Interface mutations in an antibody Fv modelled against glycine cleavage system H protein

An aspartate in a surface loop was the most distinctive residue of the site, lying beside a glutamate and meeting both chains of the starting antibody. It belonged to the target, the glycine cleavage system H protein from Thermodesulfobacteriota. All structures and binding outcomes described here were computed, and none was measured.

Target sequence: MKSNEELNLPESLRYTDEHVWVRMEGGEAVIGISDFAQDQLGEIAFVDLPAVGVRFDAGSDFGTVESLKSVNQLYMPIPGEVVAVNEELESTPTLVNVSPYGEGWMIRIRPDASAESLLDAAGYRALLGL

Starting Fv: VH: QVQLQQSGPRLVRPSQTLSLTCAISGDSITTKLVLWSWIRQSPSRGLEWLGRTNTVDPKFNYYAVSVKSRITVNPDTSRNQFTLQLNSVTPEDTALYYCARLIYDLFPPFLLDYWGQGTLVTVSS VL: QSALTQPASVSGSPGQSITISCTGTSSDVGYFRRVSWYQQHPDKAPKVLLYDVSKRPSGVSSRFSGSKSGNTASLTISGLQAEDQADYHCSSKGRFGTLVFGGGTKLTVL

Predicted structure:
């Protein structure tokens, strides 16, 4: 388990209270789970992601992540339509562990709302008691 | 074993500030993945969540819209307790007030697992 | 009005099963996803019966079960006993560690 000092929570991202991060890129958003979440879950064995073209409301289940410890739901941070999924996670799900904000990204969406109402890194740290 | 012990006045006059304290034993107010909450109950409104605090930064405290302009919830880490202040009370604020521990883990659970004993506060002239 | 709708009262006889509903709506991030149920006897603080729809904390009887379909969660009490006479409250997780309660249901055991 990483210490508070070892956790990476980039200031450029927005976070939910369900440990999902959002990076806005032009008219799209990239989505994954935080460094805190991957550290708590341990080694990721499987990631179940939605089909391209599926539309989700905020708070809906968009997929699951399975570690050796548990199977957990992934909740949509902002409403939108899935435009890409990270197919590398089928063969190499541990990319979520080693590069949660880079190669471990999960879905890319065309959003129907901004991420402005989500937590910044300071708010997310406060939620975690860091 | 975690226990939440409430204290504070039971009678408050209109326009004054209602102030209640919740003392924590068997746990630390700084426990990670835990939030400290106030709830009230009246016959007309049932249970009503009022707000919750954390011990990191008060700008990330959250309050119910119905009371947001009048409420403050503050931790006191040195005494292992937290307080409710509700300003400018009216008879509509008469209720049974509870503090509670909100477990906020990464993946289930999300629940109020320990509650204080309750304090019936009457707002009356 | 509460954000979650419960019947005001339900009744049953000892040994029967009863179900209490809790209906909410999806709106913003966090609504009606993690539903909990609380039992409250007269003059007592609420106690958690179920969390995350159907999970029981240690010490809660298996007579209490939960389910959810769409925007309606249900608490089922099987083998109804006199001690089950109480108020029952549902709650749902809101955004950022907030929550909402249903209006409560008074269960009478006849």
């Amino acid at each position: 388990m990483k210490s508070n000092e070892e956790l990476n929570l980039p200031e450029s991202l927005r976070y939910t209270d369900e440990h999902v991060w959002v990076r806005m890129e032009g008219g799209e958003a990239v989505i994954g789970i935080s460094d805190f979440a991957q550290d708590q879950l341990g080694e990721i064995a499987f990631v179940d992601l939605p089909a391209v073209g599926v539309r989700f409301d905020a708070g809906s289940d968009f997929g699951t992540v399975e570690s050796l410890k548990s199977v957990n739901q992934l909740y949509m941070p902002i409403p939108g339509e899935v435009v890409a999924v990270n197919e590398e996670l089928e063969s190499t799900p541990t990319l979520v562990n080693v590069s949660p904000y880079g190669e471990g990204w999960m879905i890319r969406i065309r959003p129907d709302a901004s991420a402005e109402s989500l937590l910044d890194a300071a708010g997310y740290r406060a939620l975690l008691g860091l | 074993q975690v226990q939440l012990q409430q204290s504070g006045p039971r009678l408050v006059r209109p326009s004054q500030t209602l102030s209640l304290t919740c003392a924590i034993s068997g746990d630390s107010i700084t426990t990670k993945l835990v939030l400290w909450s106030w709830i009230r109950q009246s016959p007309s409104r049932g249970l009503e969540w009022l707000g919750r605090t954390n011990t990191v930064d008060p700008k990330f405290n959250y309050y119910a819209v119905s009371v947001k302009s009048r409420i403050t919830v503050n931790p006191d880490t040195s005494r292992n307790q937290f307080t409710l202040q509700l300003n400018s009370v009216t008879p509509e604020d008469t209720a049974l007030y509870y503090c509670a521990r909100l477990i906020y883990d990464l993946f289930p659970p999300f629940l109020l697992d320990y509650w204080g004993q309750g304090t019936l506060v009457t707002v009356s002239s | 009005q509460s954000a979650l709708t419960q019947p005001a009262s339900v009744s049953g006889s000892p040994g029967q099963s009863i179900t209490i509903s809790c209906t909410g709506t999806s709106s913003d991030v966090g609504y009606f996803r993690r539903v909990s149920w609380y039992q409250q006897h007269p003059d007592k603080a609420p106690k958690v019966l179920l969390y995350d729809v159907s999970k029981r904390p240690s010490g809660v009887s298996s007579r209490f079960s939960g389910s959810k379909s769409g925007n309606t969660a249900s608490l089922t009490i099987s083998g109804l006993q006199a001690e089950d006479q109480a108020d029952y409250h549902c709650s749902s997780k809101g955004r950022f560690g907030t929550l909402v309660f249903g209006g409560g249901t008074k269960l009478t055991v006849l």

Antibody residues are marked HC (heavy chain) or LC (light chain) and numbered sequentially along each chain, while unmarked residues belong to the target. In the starting model, the aspartate, Asp17, and its neighbour Glu18 formed salt bridges with LC Lys93, and Glu18 also paired with LC Arg34. HC Tyr104 reached both Asp17 and Leu127. HC Leu106 and HC Phe107 covered the helix containing Phe36 to Leu41, and the second HC binding loop, CDR-H2, lay along the C-terminal helix.

(1) The first candidate carried HC V56H, and predicted affinity decreased sharply. HC Val56, in CDR-H2, had rested against Ala126 and Gly129 at the end of the C-terminal helix. The mutant could not be placed reliably on the target, so its contacts were unknown. A larger, more polar ring may have been a poor match for two residues that offer little besides backbone and a methyl group.

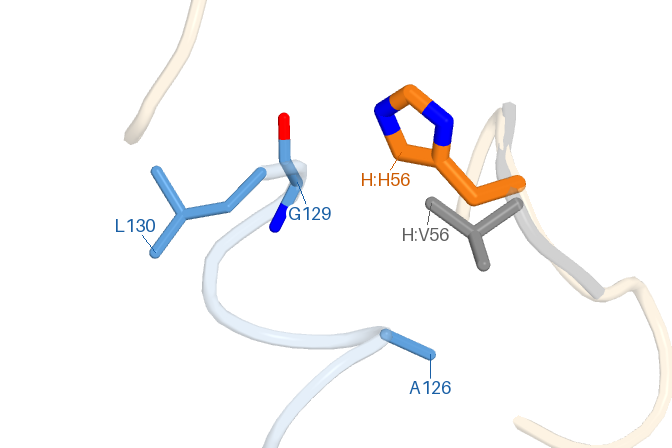
HC V56H is shown near Ala126, Gly129 and Leu130, with the old side chain in gray, the new one in orange and target residues in blue. Only one of the repeated predictions is pictured each time, with dashes for its possible hydrogen bonds; some don't hold up in repeat predictions, and the text doesn't count them.

(2) Combining HC V56F with LC R33V gave weaker predicted binding than the start. LC Arg33 had lain against Glu18 and Tyr75, which a short valine would probably struggle to reach, while phenylalanine again put a ring in place of the compact HC Val56. No dependable model of the complex emerged to support either explanation, and the starting design remained the current lead.

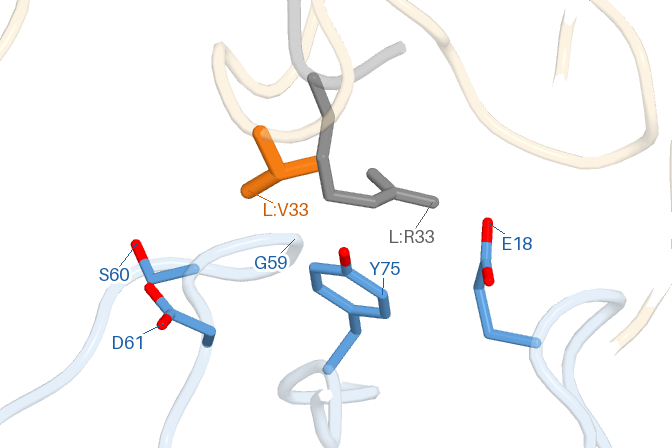
LC R33V is shown with target residues Glu18, Gly59, Ser60, Asp61 and Tyr75.

(3) The candidate bearing HC F60Y and LC R34H was predicted to bind much more tightly. HC Tyr60 kept the ring's contacts with Ala122, Gly123 and Ala126 and added packing and a hydrogen bond with Asp120. LC His34 replaced the salt bridge to Glu18 with a hydrogen bond. Elsewhere, LC Arg33 bonded to the Gly59 backbone, and LC Gly97 lost its backbone bond to Asp17. The added hydroxyl, a better fit of histidine beside Glu18, or both could have supplied the gain. Both mutations were carried forward in the current lead.

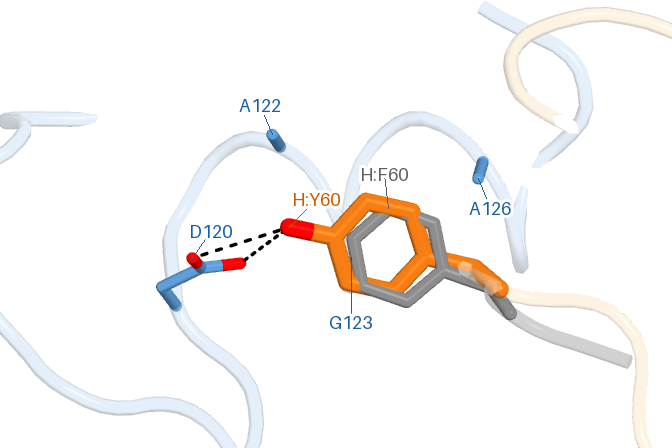
HC F60Y is shown with target residues Asp120, Ala122, Gly123 and Ala126.

(4) HC L102M with HC F110I left predicted binding essentially unchanged. Neither CDR-H3 position touched the target consistently before or after mutation, and both stayed hydrophobic, which may explain the tolerance. New contacts elsewhere, from the HC Leu106 backbone to His19 and from LC Tyr31 to Ala58, brought no evident benefit. The pair was not retained.

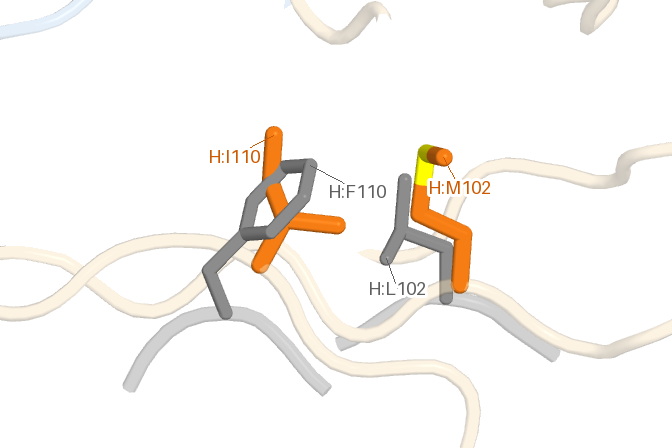
HC L102M and HC F110I are shown, with no target residue near enough to draw.

(5) Together, HC T30N and LC G97E were predicted to impair binding severely. HC Thr30 had made no lasting contact, whereas LC Gly97 had grazed Asp17 and Leu127. Glutamate there would bring a negative charge close to both another carboxylate and a hydrophobic side chain. This was a plausible cause, but the candidate yielded no trustworthy structure and the two mutations were not separated.

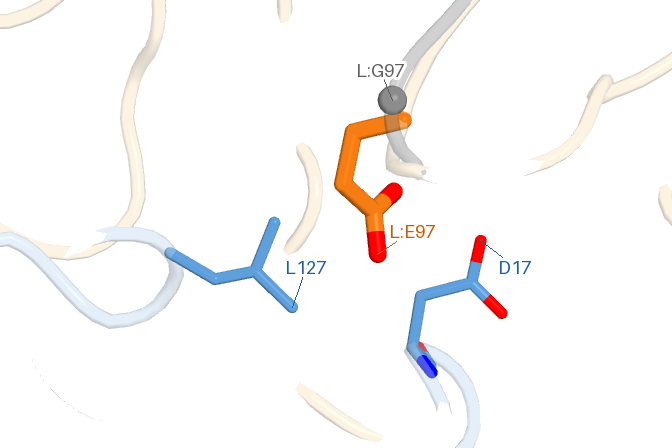
LC G97E is shown with target residues Asp17 and Leu127.

(6) With the single mutation HC D105G, predicted affinity increased. HC Asp105 had only brushed His19, whereas the glycine formed a backbone hydrogen bond to it. Nearby, HC Phe107 exchanged Ala37 and Asn72 for Gln40, Lys69 and Ser70, and LC Lys93 lost its salt bridge to Asp17. Glycine may have let CDR-H3 settle into a more suitable conformation, and removing a negative charge near an acidic patch may also have helped. This candidate became the current lead.

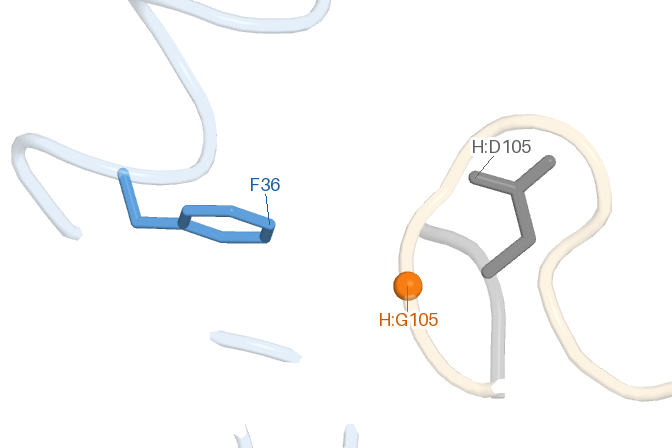
HC D105G is shown with target residue Phe36.

(7) A candidate adding HC L35Y and LC G97V ranked higher than the current lead. Like the leucine before it, HC Tyr35 lay against Leu127, but it also hydrogen-bonded to that residue's backbone. LC Val97 turned a glancing contact with Leu127 into packing and restored the backbone bond to Asp17. HC Asn54 gained a bond to the Ala126 backbone, although the bonds from HC Leu33 to Leu128 and from HC Tyr60 to Asp120 disappeared. Enclosing Leu127 from both chains probably outweighed these losses, and the two mutations entered the current lead together.

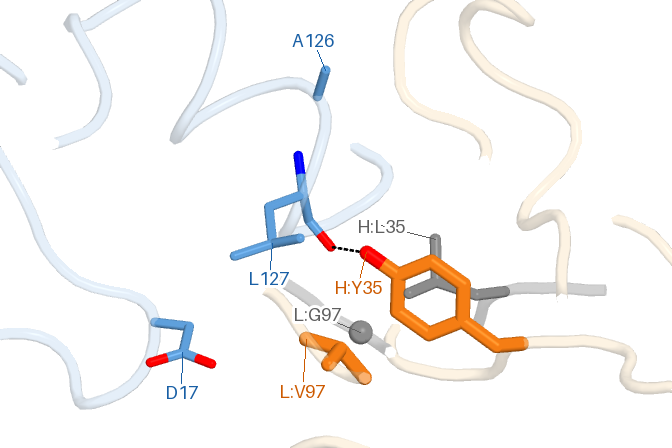
HC L35Y and LC G97V are shown with target residues Asp17, Ala126 and Leu127.

(8) After HC L33F and HC Y104N were introduced, predicted binding was far weaker. HC Tyr104 had hydrogen-bonded to the Asp17 backbone while touching Asp17, His19 and Leu127. Asparagine held none of these contacts, presumably because it was too short to span them. HC Phe33 kept the leucine's contact with Phe36 but not that with Met1. Loss of the tyrosine seemed the likelier cause, though it was not tested alone.

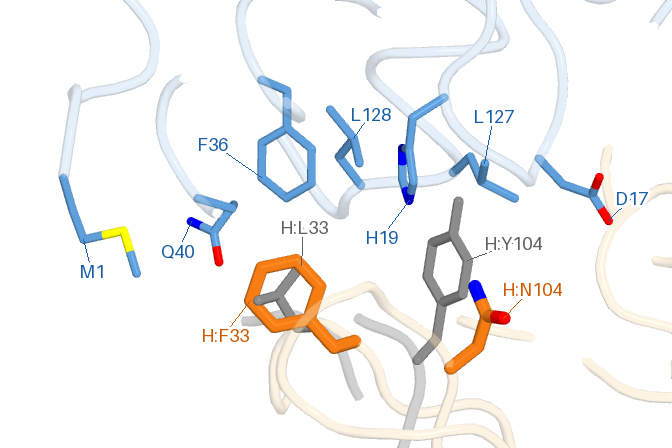
HC Y104N and HC L33F are shown with target residues including Met1, Asp17, His19, Phe36 and Leu127.

(9) The pairing of HC Y104A and LC F96M decreased predicted affinity. LC Met96 preserved both the backbone bond to Asp17 and the contact with Leu119, as a flexible hydrophobic replacement might. HC Ala104, by contrast, had no stable contact with the target. The missing tyrosine again offered the simplest explanation, and LC Arg33 also lost a salt bridge to Asp17.

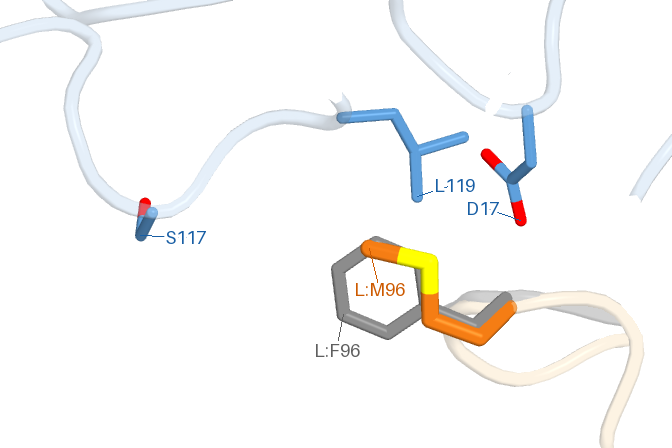
LC F96M is shown with target residues Asp17, Ser117 and Leu119.

(10) The candidate with HC K32F and HC N54K was predicted to bind more weakly. HC Phe32 added Phe36 and Leu128 to the lysine's contacts with Met1 and Leu130. HC Lys54, however, touched Gly129 and lacked the asparagine's hydrogen bond to the Ala126 backbone. A short amide may have suited the exposed backbone at the helix end better than a long, charged side chain. The wider hydrophobic contact did not produce a net gain.

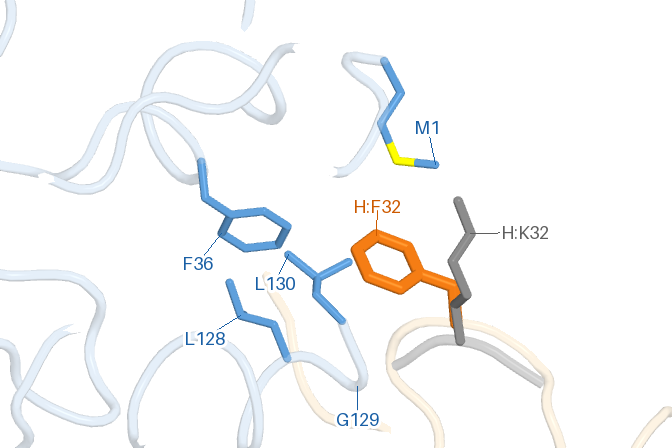
HC K32F is shown with target residues Met1, Phe36, Leu128, Gly129 and Leu130.

(11) LC Y31F combined with LC V97T ranked far lower than the current lead. LC Phe31 lay on Ala58 and Gly59 just as the tyrosine had. LC Thr97 kept the backbone bond to Asp17 but lost Leu127, and Asp17 lost its packing with HC Tyr104 and its salt bridge with LC Arg33. Threonine has a hydroxyl where valine has a methyl group, which probably suited the leucine poorly, although a contribution from LC Y31F could not be excluded.

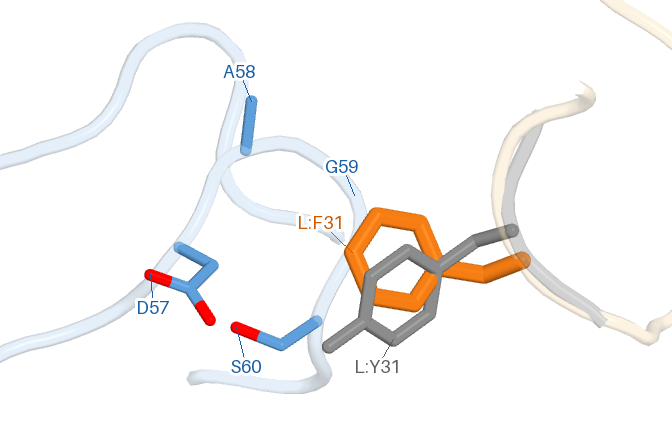
LC Y31F is shown with target residues Asp57, Ala58, Gly59 and Ser60.

(12) The reversion HC Y35L, made alongside HC Y104L, was predicted to impair binding. HC Leu35 made only marginal contact with Leu127 and could not replace the tyrosine's bond to its backbone. HC Leu104 still reached Leu127 but no longer engaged Asp17 or His19. Renewed hydrogen bonds from HC Lys32 to Asn4 and from HC Leu33 to Leu128 did not compensate. Hydrophobicity alone therefore appeared insufficient at one or both tyrosine positions.

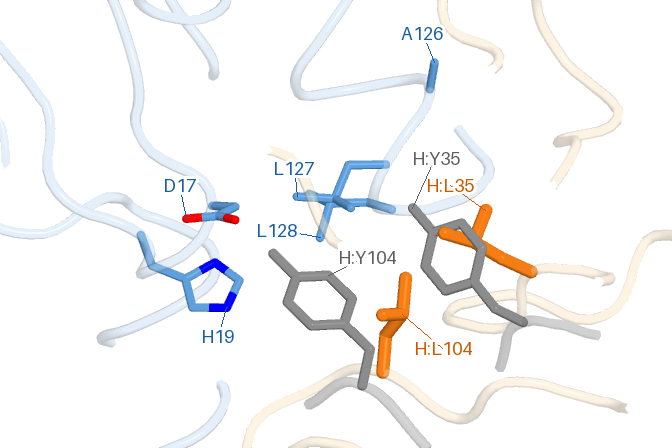
HC Y104L and HC Y35L are shown with target residues Asp17, His19, Ala126, Leu127 and Leu128.

(13) When HC L33F was paired with HC R52W, predicted affinity decreased. HC Phe33 again retained Phe36 and lost Met1. HC Trp52 pressed against Leu127, which the arginine had scarcely reached, and HC Asn54 gained a bond to the Leu127 backbone. These contacts did not clearly explain the decline, though either large ring might have strained the antibody's own packing.

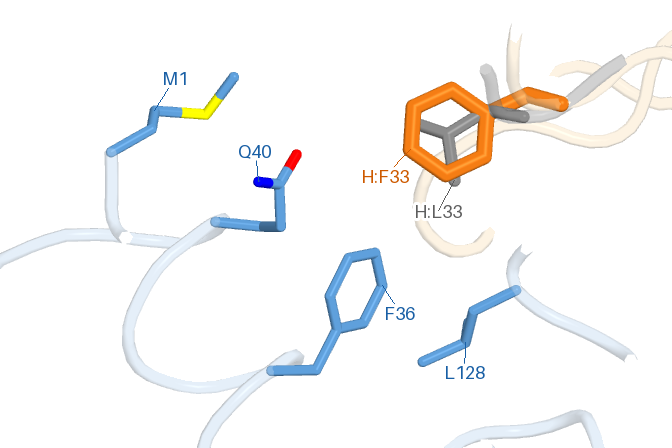
HC L33F is shown with target residues Met1, Phe36, Gln40 and Leu128.

(14) With HC Y104V and the reversion LC H34R, the candidate was predicted to bind much more weakly. HC Val104 kept none of the tyrosine's contacts with Asp17, His19 and Leu127. LC Arg34 recovered its salt bridge to Glu18 at the expense of the histidine's hydrogen bond and packing. The restored charge pair did not rescue the candidate, and both mutations may have contributed to the loss.

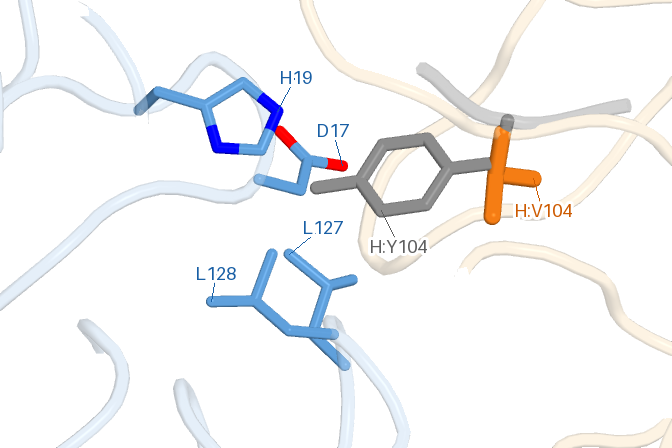
HC Y104V is shown with target residues Asp17, His19, Leu127 and Leu128.

(15) LC Y31F with LC V97A gave weaker predicted binding. LC Phe31 again held Ala58 and Gly59, whereas LC Ala97 only skimmed Leu127 and lost the backbone bond to Asp17. Alanine was probably too small to fill the valine's place. The penalty was milder than in candidate 11, which differed only in having LC Thr97, suggesting that a polar group there cost more than a smaller nonpolar one.

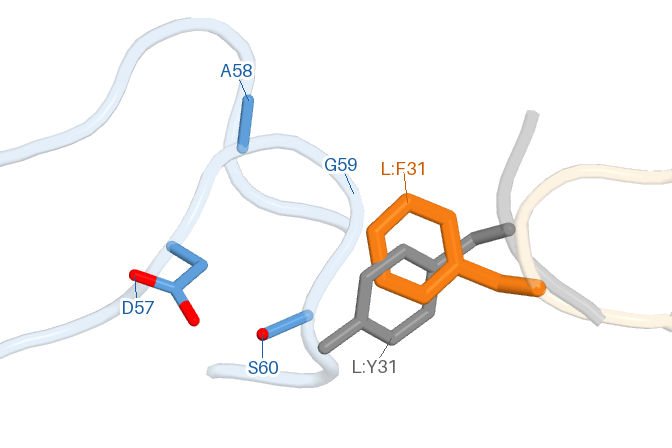
LC Y31F is shown beside the target stretch from Asp57 to Ser60.

The best design overall was candidate 7, which carried HC L35Y, HC F60Y, HC D105G, LC R34H and LC G97V. It was predicted to bind far more tightly than the starting Fv, and its interface was modelled with confidence.

Final Fv: VH: QVQLQQSGPRLVRPSQTLSLTCAISGDSITTKLVYWSWIRQSPSRGLEWLGRTNTVDPKYNYYAVSVKSRITVNPDTSRNQFTLQLNSVTPEDTALYYCARLIYGLFPPFLLDYWGQGTLVTVSS VL: QSALTQPASVSGSPGQSITISCTGTSSDVGYFRHVSWYQQHPDKAPKVLLYDVSKRPSGVSSRFSGSKSGNTASLTISGLQAEDQADYHCSSKGRFVTLVFGGGTKLTVL

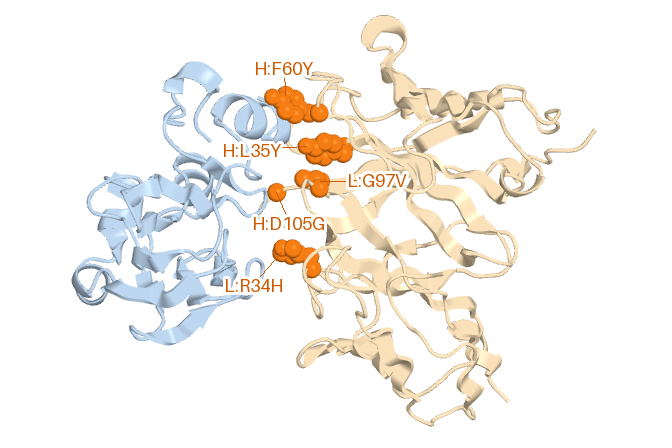
The whole final complex is shown with the target in pale blue, the antibody in pale orange and the side chains that differ from the start as orange spheres.

Taken together, the predictions favored a binder that joined the acidic Asp17–Glu18 loop to Leu127 on the C-terminal helix. HC Tyr104 spanned the two, and every candidate that replaced it ranked lower, although each also carried a second mutation. Around Leu127, the preferred designs had HC Tyr35, which combined packing with a hydrogen bond to the backbone, and the small, branched, nonpolar LC Val97. At the acidic loop they kept the positive charges of LC Arg33 and LC Lys93, used LC His34 as a hydrogen-bonding partner for Glu18, and bonded to Asp17 through the LC Phe96 and LC Val97 backbone.

Further out, the predictions favored the amide of HC Asn54, the compact HC Val56 and the aromatic HC Tyr60 along the C-terminal helix, with a flexible HC Gly105 preceding the hydrophobic HC Leu106 and HC Phe107. They disfavored rings at HC position 56, smaller nonaromatic residues at HC position 104, and acidic, polar or undersized residues at LC position 97. Candidates with bulkier aromatics at HC positions 32, 33 or 52 also ranked lower, even where contacts were added. Only HC V56H and HC D105G were made singly, so the other preferences rested on paired mutations and modelled contacts.